Side-chain changes in a nanobody against an HxlR-type protein

The target was an HTH hxlR-type domain-containing protein from Hyphomicrobiales.

Target sequence: MSGAVVSLKNRMPGARREIDLAGLDFGNCPVRDMMQQIGGKWSTLLLEVLADRPYRFGELRRMIPDISQRMLTQTLRDLQRDGYIDREVFPTKPPSVEYSMTELGRSLYQPLSQLLNWAEANHDAVRAARSHFDSTDK

Starting nanobody, numbered sequentially along the chain: EVQLVESGGGLVQPGGSLTLSCAASGSTFRIFYSAWYRQAPGKKRELVAGIYSMGITTYADSVKGRFTISRDNAKNSVYLQMNSLRAEDTAVYYCAVLNLGMPLGGHWGQGTLVTVSS

Modelled complex:
Amino acid sequence: MSGAVVSLKNRMPGARREIDLAGLDFGNCPVRDMMQQIGGKWSTLLLEVLADRPYRFGELRRMIPDISQRMLTQTLRDLQRDGYIDREVFPTKPPSVEYSMTELGRSLYQPLSQLLNWAEANHDAVRAARSHFDSTDK
Amino acid sequence: EVQLVESGGGLVQPGGSLTLSCAASGSTFRIFYSAWYRQAPGKKRELVAGIYSMGITTYADSVKGRFTISRDNAKNSVYLQMNSLRAEDTAVYYCAVLNLGMPLGGHWGQGTLVTVSS
Repeated sequence: MSGAVVSLKNRMPGARREIDLAGLDFGNCPVRDMMQQIGGKWSTLLLEVLADRPYRFGELRRMIPDISQRMLTQTLRDLQRDGYIDREVFPTKPPSVEYSMTELGRSLYQPLSQLLNWAEANHDAVRAARSHFDSTDK
Repeated sequence: EVQLVESGGGLVQPGGSLTLSCAASGSTFRIFYSAWYRQAPGKKRELVAGIYSMGITTYADSVKGRFTISRDNAKNSVYLQMNSLRAEDTAVYYCAVLNLGMPLGGHWGQGTLVTVSS
């Protein structure tokens, strides 16, 4: 069976998805996907801590006293799965494990930290605007 | 190298309010987590409220809805607004912080006394 030559014309979006301007493809938006992945409260805190230096699991638990072991493990796995952090095992006695931010993770954290700083600085202004709107509109 | 100064304690009647303040000073620290703990006579020190650098807050069940923790990053200060105070809230209140870039371990203030009495 001969292999078919697949041209780029056969893969053009207009053949299938161009007509859906209603935004069904917006569900696969890179921005939305990234925000869902890091939108949990523990994810941003872990990125902030790991932007400082590498940490061991127990150290991370002490930096974030309110996180459960289960939640910390899951959040670290999710961040590692997306390539924002690395997990490294050192051949010490006993073996030690460190988590560190990757180059990709640092490239994400730089703009993320600016957004978070804006949110904290403008929190009161946003809530005041919401309260004003709610008090003057049904 | 990090100094914490609590203020705002005092005597207050049941149902009253107080605001505790904790000012942090030092040459080169970045506060990641700040918390208020309390210790009543004969009791162990217990967490009351905490706030992370990103504004995430946590509270002990006994104070939820009555106490509010907040932070002013420009002043390196953290606050505890205490409303609807009860006799059971009588304690010495301690500020504690965790800093990025410093060796692990809490920094504690000297404490401020809150007395809730008729």

All structures and binding effects described here were computed, and none was measured.

The first candidate, M54W/G101H, had a much lower predicted affinity than the starting design. The nanobody's Met54, in CDR2, had rested against the target's helical residues Leu45, Glu48 and Leu116, while the backbone of Gly101, in CDR3, hydrogen-bonded to target Asp52. The variant could not be placed reliably, so its contacts were unknown. Either larger side chain may have crowded its site. The starting design remained the incumbent, the best so far and the basis for further changes.

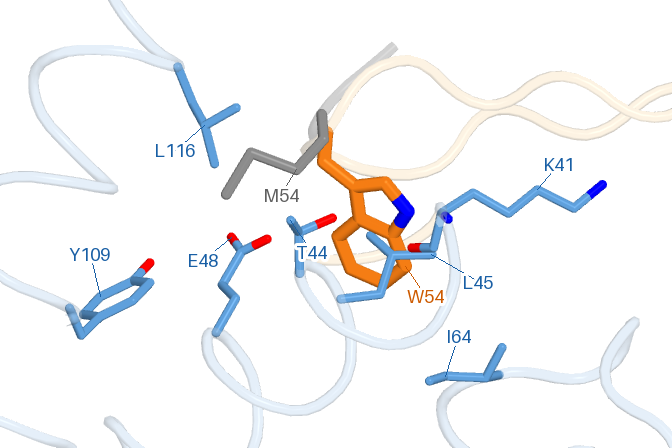
M54W overlaid on the earlier pose, with the old side chain gray, the new one orange, and target residues including Leu45, Glu48 and Leu116 blue. These views use one predicted model apiece and draw its polar contacts as dashes; some don't hold up in repeat predictions, and the text doesn't count them.

For R30H/S53F, the predicted effect was strongly negative. In the incumbent, Arg30 of CDR1 formed a salt bridge with target Asp52, and Ser53 of CDR2 hydrogen-bonded to target Glu48. No dependable structure emerged, but a shorter, mostly neutral histidine and a phenylalanine with no hydroxyl were plausibly poor partners for these carboxylates.

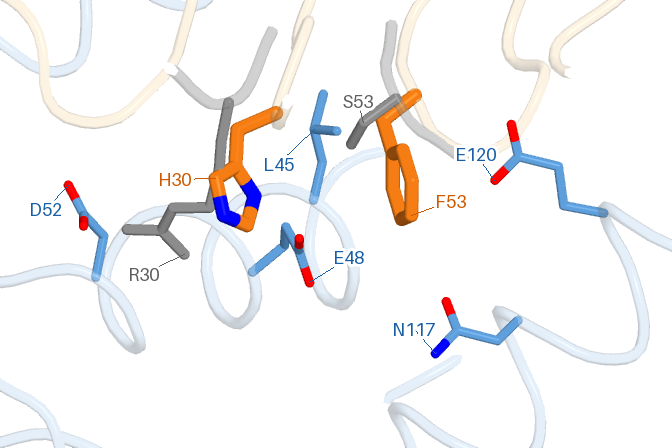
R30H and S53F, with target Leu45, Glu48, Asp52 and Glu120.

Y52M/L98D/G101Y was predicted to diminish binding sharply. The nanobody's Tyr52, in CDR2, had covered target Leu45 and the Ile64–Pro65–Asp66 loop, hydrogen-bonding to both the side chain and backbone of Asp66. Leu98 of CDR3 had lain against target Met63. The new arrangement was uncertain, and losing the phenol, placing a charge beside methionine or enlarging Gly101 could each have contributed.

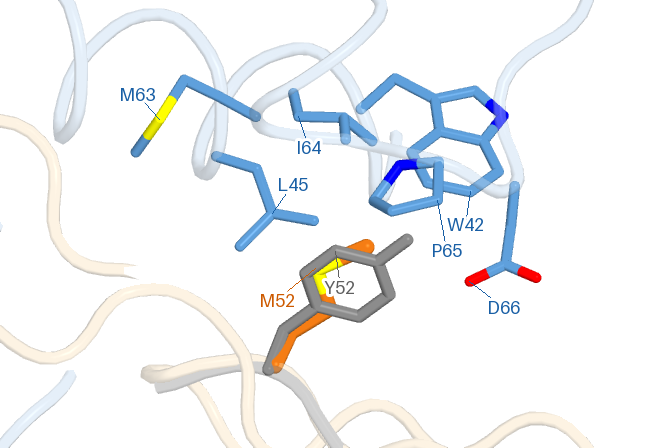
Y52M overlaid on the earlier pose, with target Leu45, Ile64, Pro65 and Asp66.

The candidate F32Y/Y33N/L104R was far less likely to bind, by the model. Phe32 of CDR1 had occupied a largely hydrophobic patch formed by target Leu45, Glu48, Val49, Met63 and Ile64. Its neighbor Tyr33 had touched target Pro65, and Leu104 of CDR3 had met target Glu59 and Met63. All three changes added polarity where nonpolar surface had made contact, a possible explanation that the unsettled pose could not confirm.

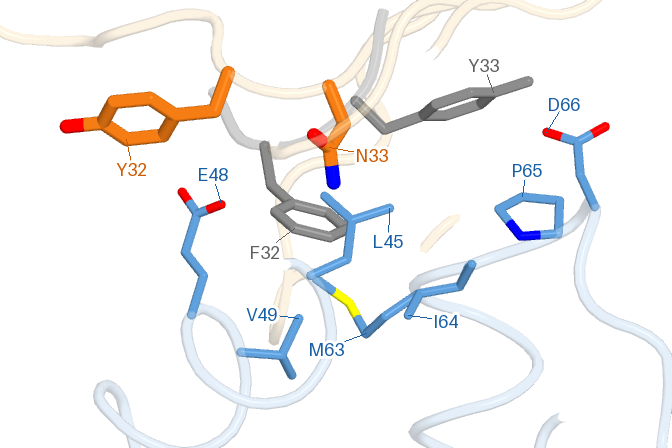
F32Y and Y33N overlaid on the earlier pose, with target Leu45, Val49, Met63 and Pro65.

Y33R/S53P/I56S was computed to be highly unfavorable. It removed the nanobody's ring beside target Pro65 and its hydroxyl partner for target Glu48, and it shortened Ile56 of CDR2, which had leaned on target Lys41 and Leu45. Proline might also have distorted CDR2, although no trustworthy complex was available to show this.

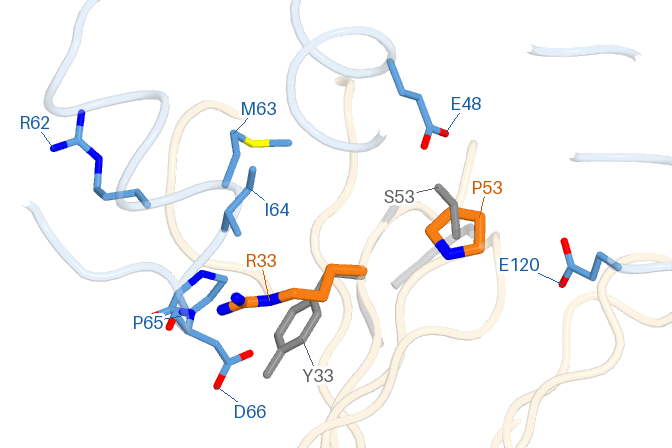
Y33R and S53P overlaid on the earlier pose, with target Glu48, Met63 and Pro65.

With Y52L/T58I/L98V, predicted affinity was much lower. The incumbent held target Asp66 through hydrogen bonds from Tyr52 and Thr58 of CDR2, which leucine and isoleucine side chains could not supply. Valine also offered less reach toward target Met63. An unpartnered Asp66 was a plausible cost, though the variant's placement was unresolved.

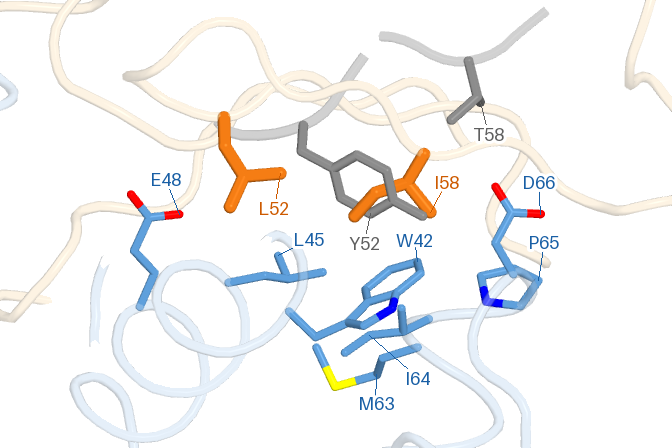
Y52L and T58I, with target Trp42, Leu45, Pro65 and Asp66.

M54Y/L104P was predicted to boost binding and became the incumbent. The nanobody's Tyr54 kept methionine's contacts with target Glu48 and Leu116, gave up Leu45, reached Asn117 and hydrogen-bonded to Tyr109. A ring tipped with a hydroxyl appeared to suit this partly polar helical surface. In CDR3, Pro104 retained target Glu59 but lost Met63. The contacts pointed to Tyr54 as the source of the gain, but neither change was tested alone.

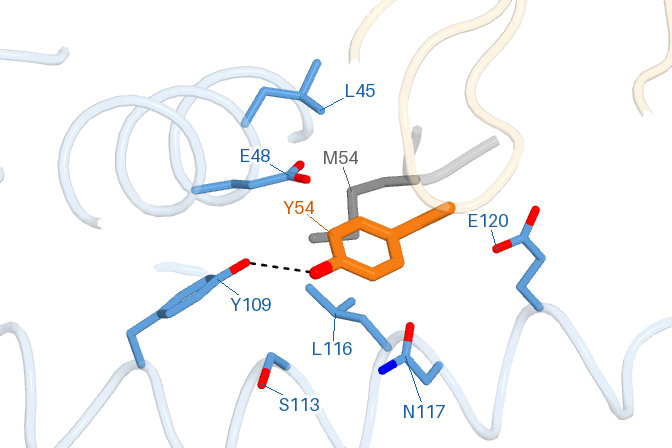
M54Y, with target Glu48, Tyr109, Leu116 and Asn117.

On that background, S53T/I56L left predicted affinity about the same and was not kept. The nanobody's Thr53 only grazed target Leu45 and Glu48, without serine's hydrogen bond, and Leu56 kept target Lys41 but not Leu45. Meanwhile, its Tyr54 switched hydrogen-bond partners from target Tyr109 to Glu48, perhaps offsetting the loss at that carboxylate.

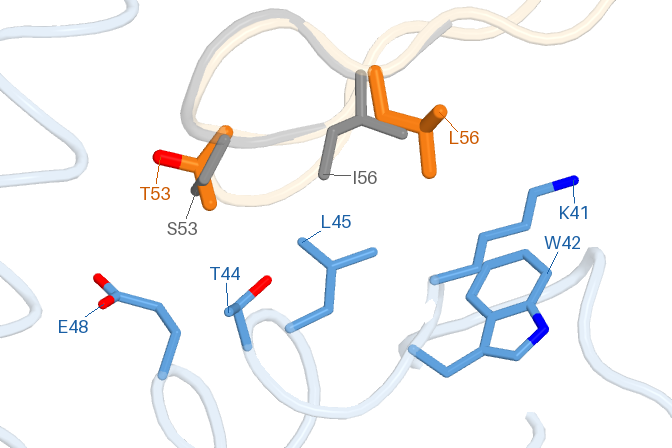
S53T and I56L, with target Lys41, Leu45 and Glu48.

A large negative effect was predicted for Y52L/G55I. The incumbent's Tyr52 now touched target Trp42 as well as Leu45 and the loop around Pro65, while Gly55 of CDR2 lay just within reach of target Glu120. The model found no convincing placement for the variant. Leucine lacked the ring and the hydroxyl for target Asp66, and isoleucine may have strained a backbone shape that glycine allowed.

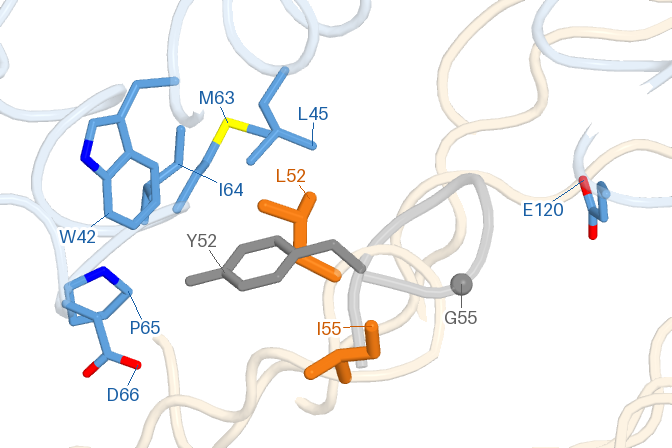
Y52L and G55I, with target Trp42, Leu45, Asp66 and Glu120.

T58M/M102W was computed to be unfavorable. The nanobody's Met58 spread across target Lys41, Trp42 and Asp66 but forfeited threonine's hydrogen bond to Asp66. In CDR3, Met102 had brushed target Arg53, whereas Trp102 found no lasting partner. Nearby, Leu100 lost target Val49, and Gly101 lost its backbone bond to target Asp52. The added packing apparently did not repay these losses.

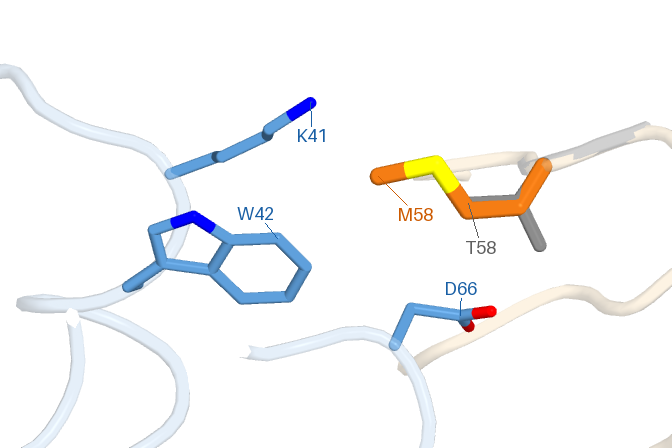
T58M, with target Lys41, Trp42 and Asp66.

Predicted affinity was lower for L98V/G101N than for the incumbent. The nanobody's Val98 still met target Met63, but Asn101 made only glancing contact with target Asp52, in place of glycine's backbone hydrogen bond. That loss was the more visible cause and fitted the earlier candidates bearing histidine or tyrosine there, although the smaller valine could also have mattered.

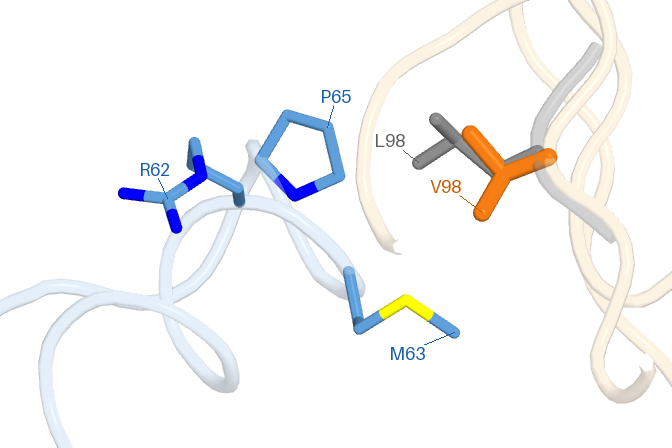
L98V, with target Arg62, Met63 and Pro65.

By the model, Y52R/G55S made the nanobody far less likely to bind. It adopted a different pose, in which Arg52 left the target's Asp66 loop to form a salt bridge with Glu48, a hydrogen bond to Asn117 and contacts with Ser113 and Leu116. The nanobody's Ser55 had no steady partner. The new interactions, attractive in isolation, seemed a poor exchange for the arrangement built around Tyr52.

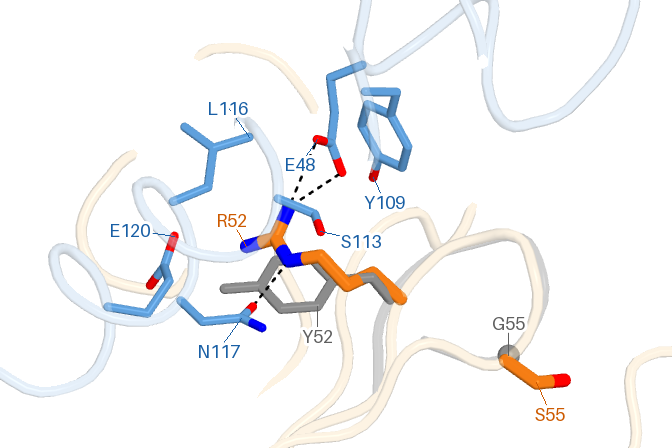
Y52R and G55S, with the old binder overlaid on the new pose beside target Glu48, Ser113, Leu116 and Asn117.

The changes F32I/S53M/N99W were predicted to diminish binding. The nanobody's Ile32 kept target Leu45, Val49 and Met63 but no longer reached Glu48 or Ile64, and Met53 touched target Glu48 without hydrogen-bonding to it. Trp99 of CDR3, like asparagine before it, scarcely met target Met63. In CDR2, Thr58 lost its bond to target Asp66, Ile56 shifted from target Leu45 to Trp42, and Tyr54 exchanged target Tyr109 for Glu48. Thinner coverage of the hydrophobic patch and the lost hydrogen bonds may both have counted.

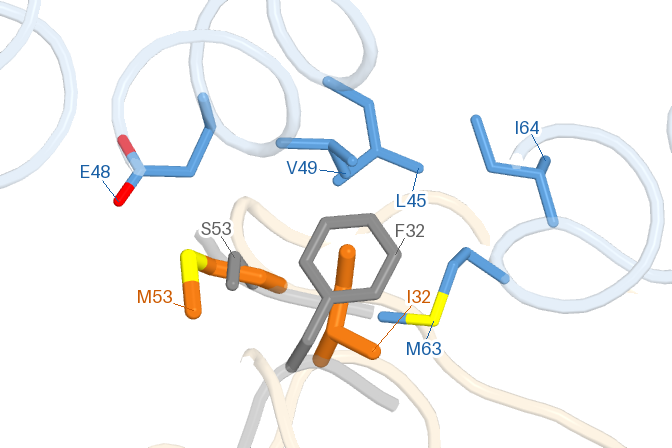
F32I and S53M, with target Leu45, Glu48, Val49, Met63 and Ile64.

For Y33F/L98I/N99Y, the predicted effect was positive, and these changes joined M54Y/L104P in a new incumbent. The nanobody's Phe33 stayed against target Pro65, suggesting that the ring sufficed without a hydroxyl. Its Ile98 added target Pro65 to the existing Met63 contact, while Tyr99 only skimmed Met63. Framework Leu47 came to rest on target Asp66, although Tyr52 lost target Trp42 and its bond to the Asp66 backbone. A closer nonpolar fit around the proline was a reasonable inference, but no single change could be credited.

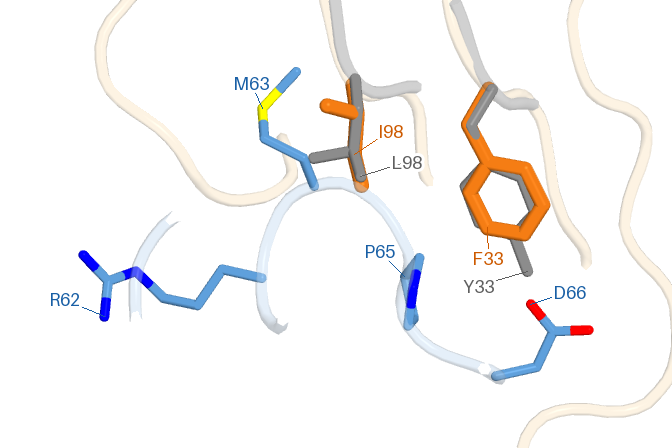
Y33F and L98I, with target Met63, Pro65 and Asp66.

P104A/G105D was computed to be roughly neutral, and the incumbent stood. Its Pro104 had by then settled against target Tyr55, Glu59 and Met63, of which alanine lost Tyr55. Gly105 of CDR3 had only brushed target Arg62 and Met63, whereas Asp105 formed a salt bridge with Arg62. The lost packing, or the cost of stripping water from the charges, may have cancelled that gain.

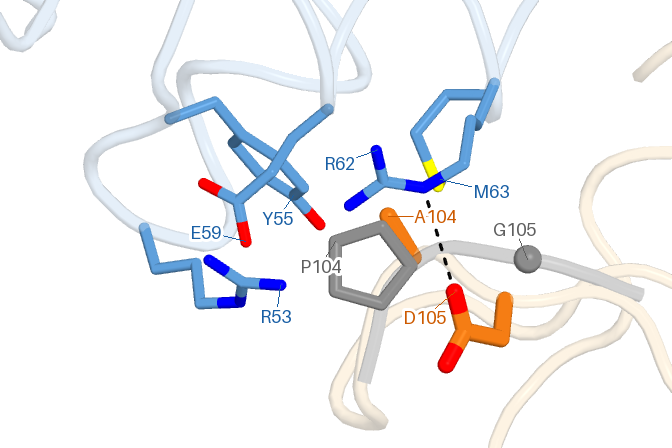
P104A and G105D, with target Tyr55, Glu59, Arg62 and Met63.

The best design overall carried Y33F/M54Y/L98I/N99Y/L104P. Its predicted affinity was far higher than that of the start, and its interface was modelled with confidence.

Final sequence: EVQLVESGGGLVQPGGSLTLSCAASGSTFRIFFSAWYRQAPGKKRELVAGIYSYGITTYADSVKGRFTISRDNAKNSVYLQMNSLRAEDTAVYYCAVIYLGMPPGGHWGQGTLVTVSS

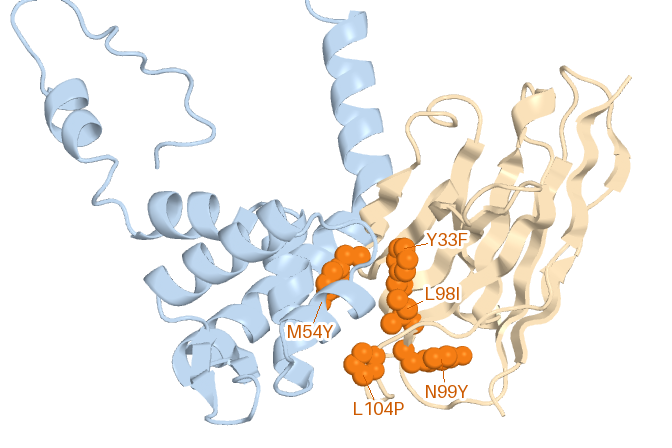
The final complex, with the target pale blue, the nanobody pale orange and the side chains that differ from the start as orange spheres.

The predictions favored a binder that covered the target's Leu45, Val49, Met63, Ile64 and Pro65 with aromatic and aliphatic side chains. On the nanobody, this meant phenylalanine at 32 and tyrosine at 52, supported by a ring at 33, isoleucine at 98 and aliphatic residues at 56 and 100. Tyrosine at 54 extended the interface to target Tyr109 and Asn117, while position 104 accepted proline or alanine in the combinations tried.

Around that patch, the predictions favored a partner for each of the target's main carboxylates. Target Asp66 took hydroxyls from Tyr52 and Thr58, and target Asp52 took the Gly101 backbone. Target Glu48 paired with Ser53 and with Arg30, which had moved over from Asp52, and target Glu120 paired with framework Arg71 and the Gly55 backbone. The changes to avoid, by the model, were replacing the nanobody's Tyr52, removing the hydroxyl at 58, adding side chains at 55 or 101, placing bulk or proline at 53, and bringing charge against the hydrophobic patch. Because every candidate combined changes, each of these preferences remained an inference.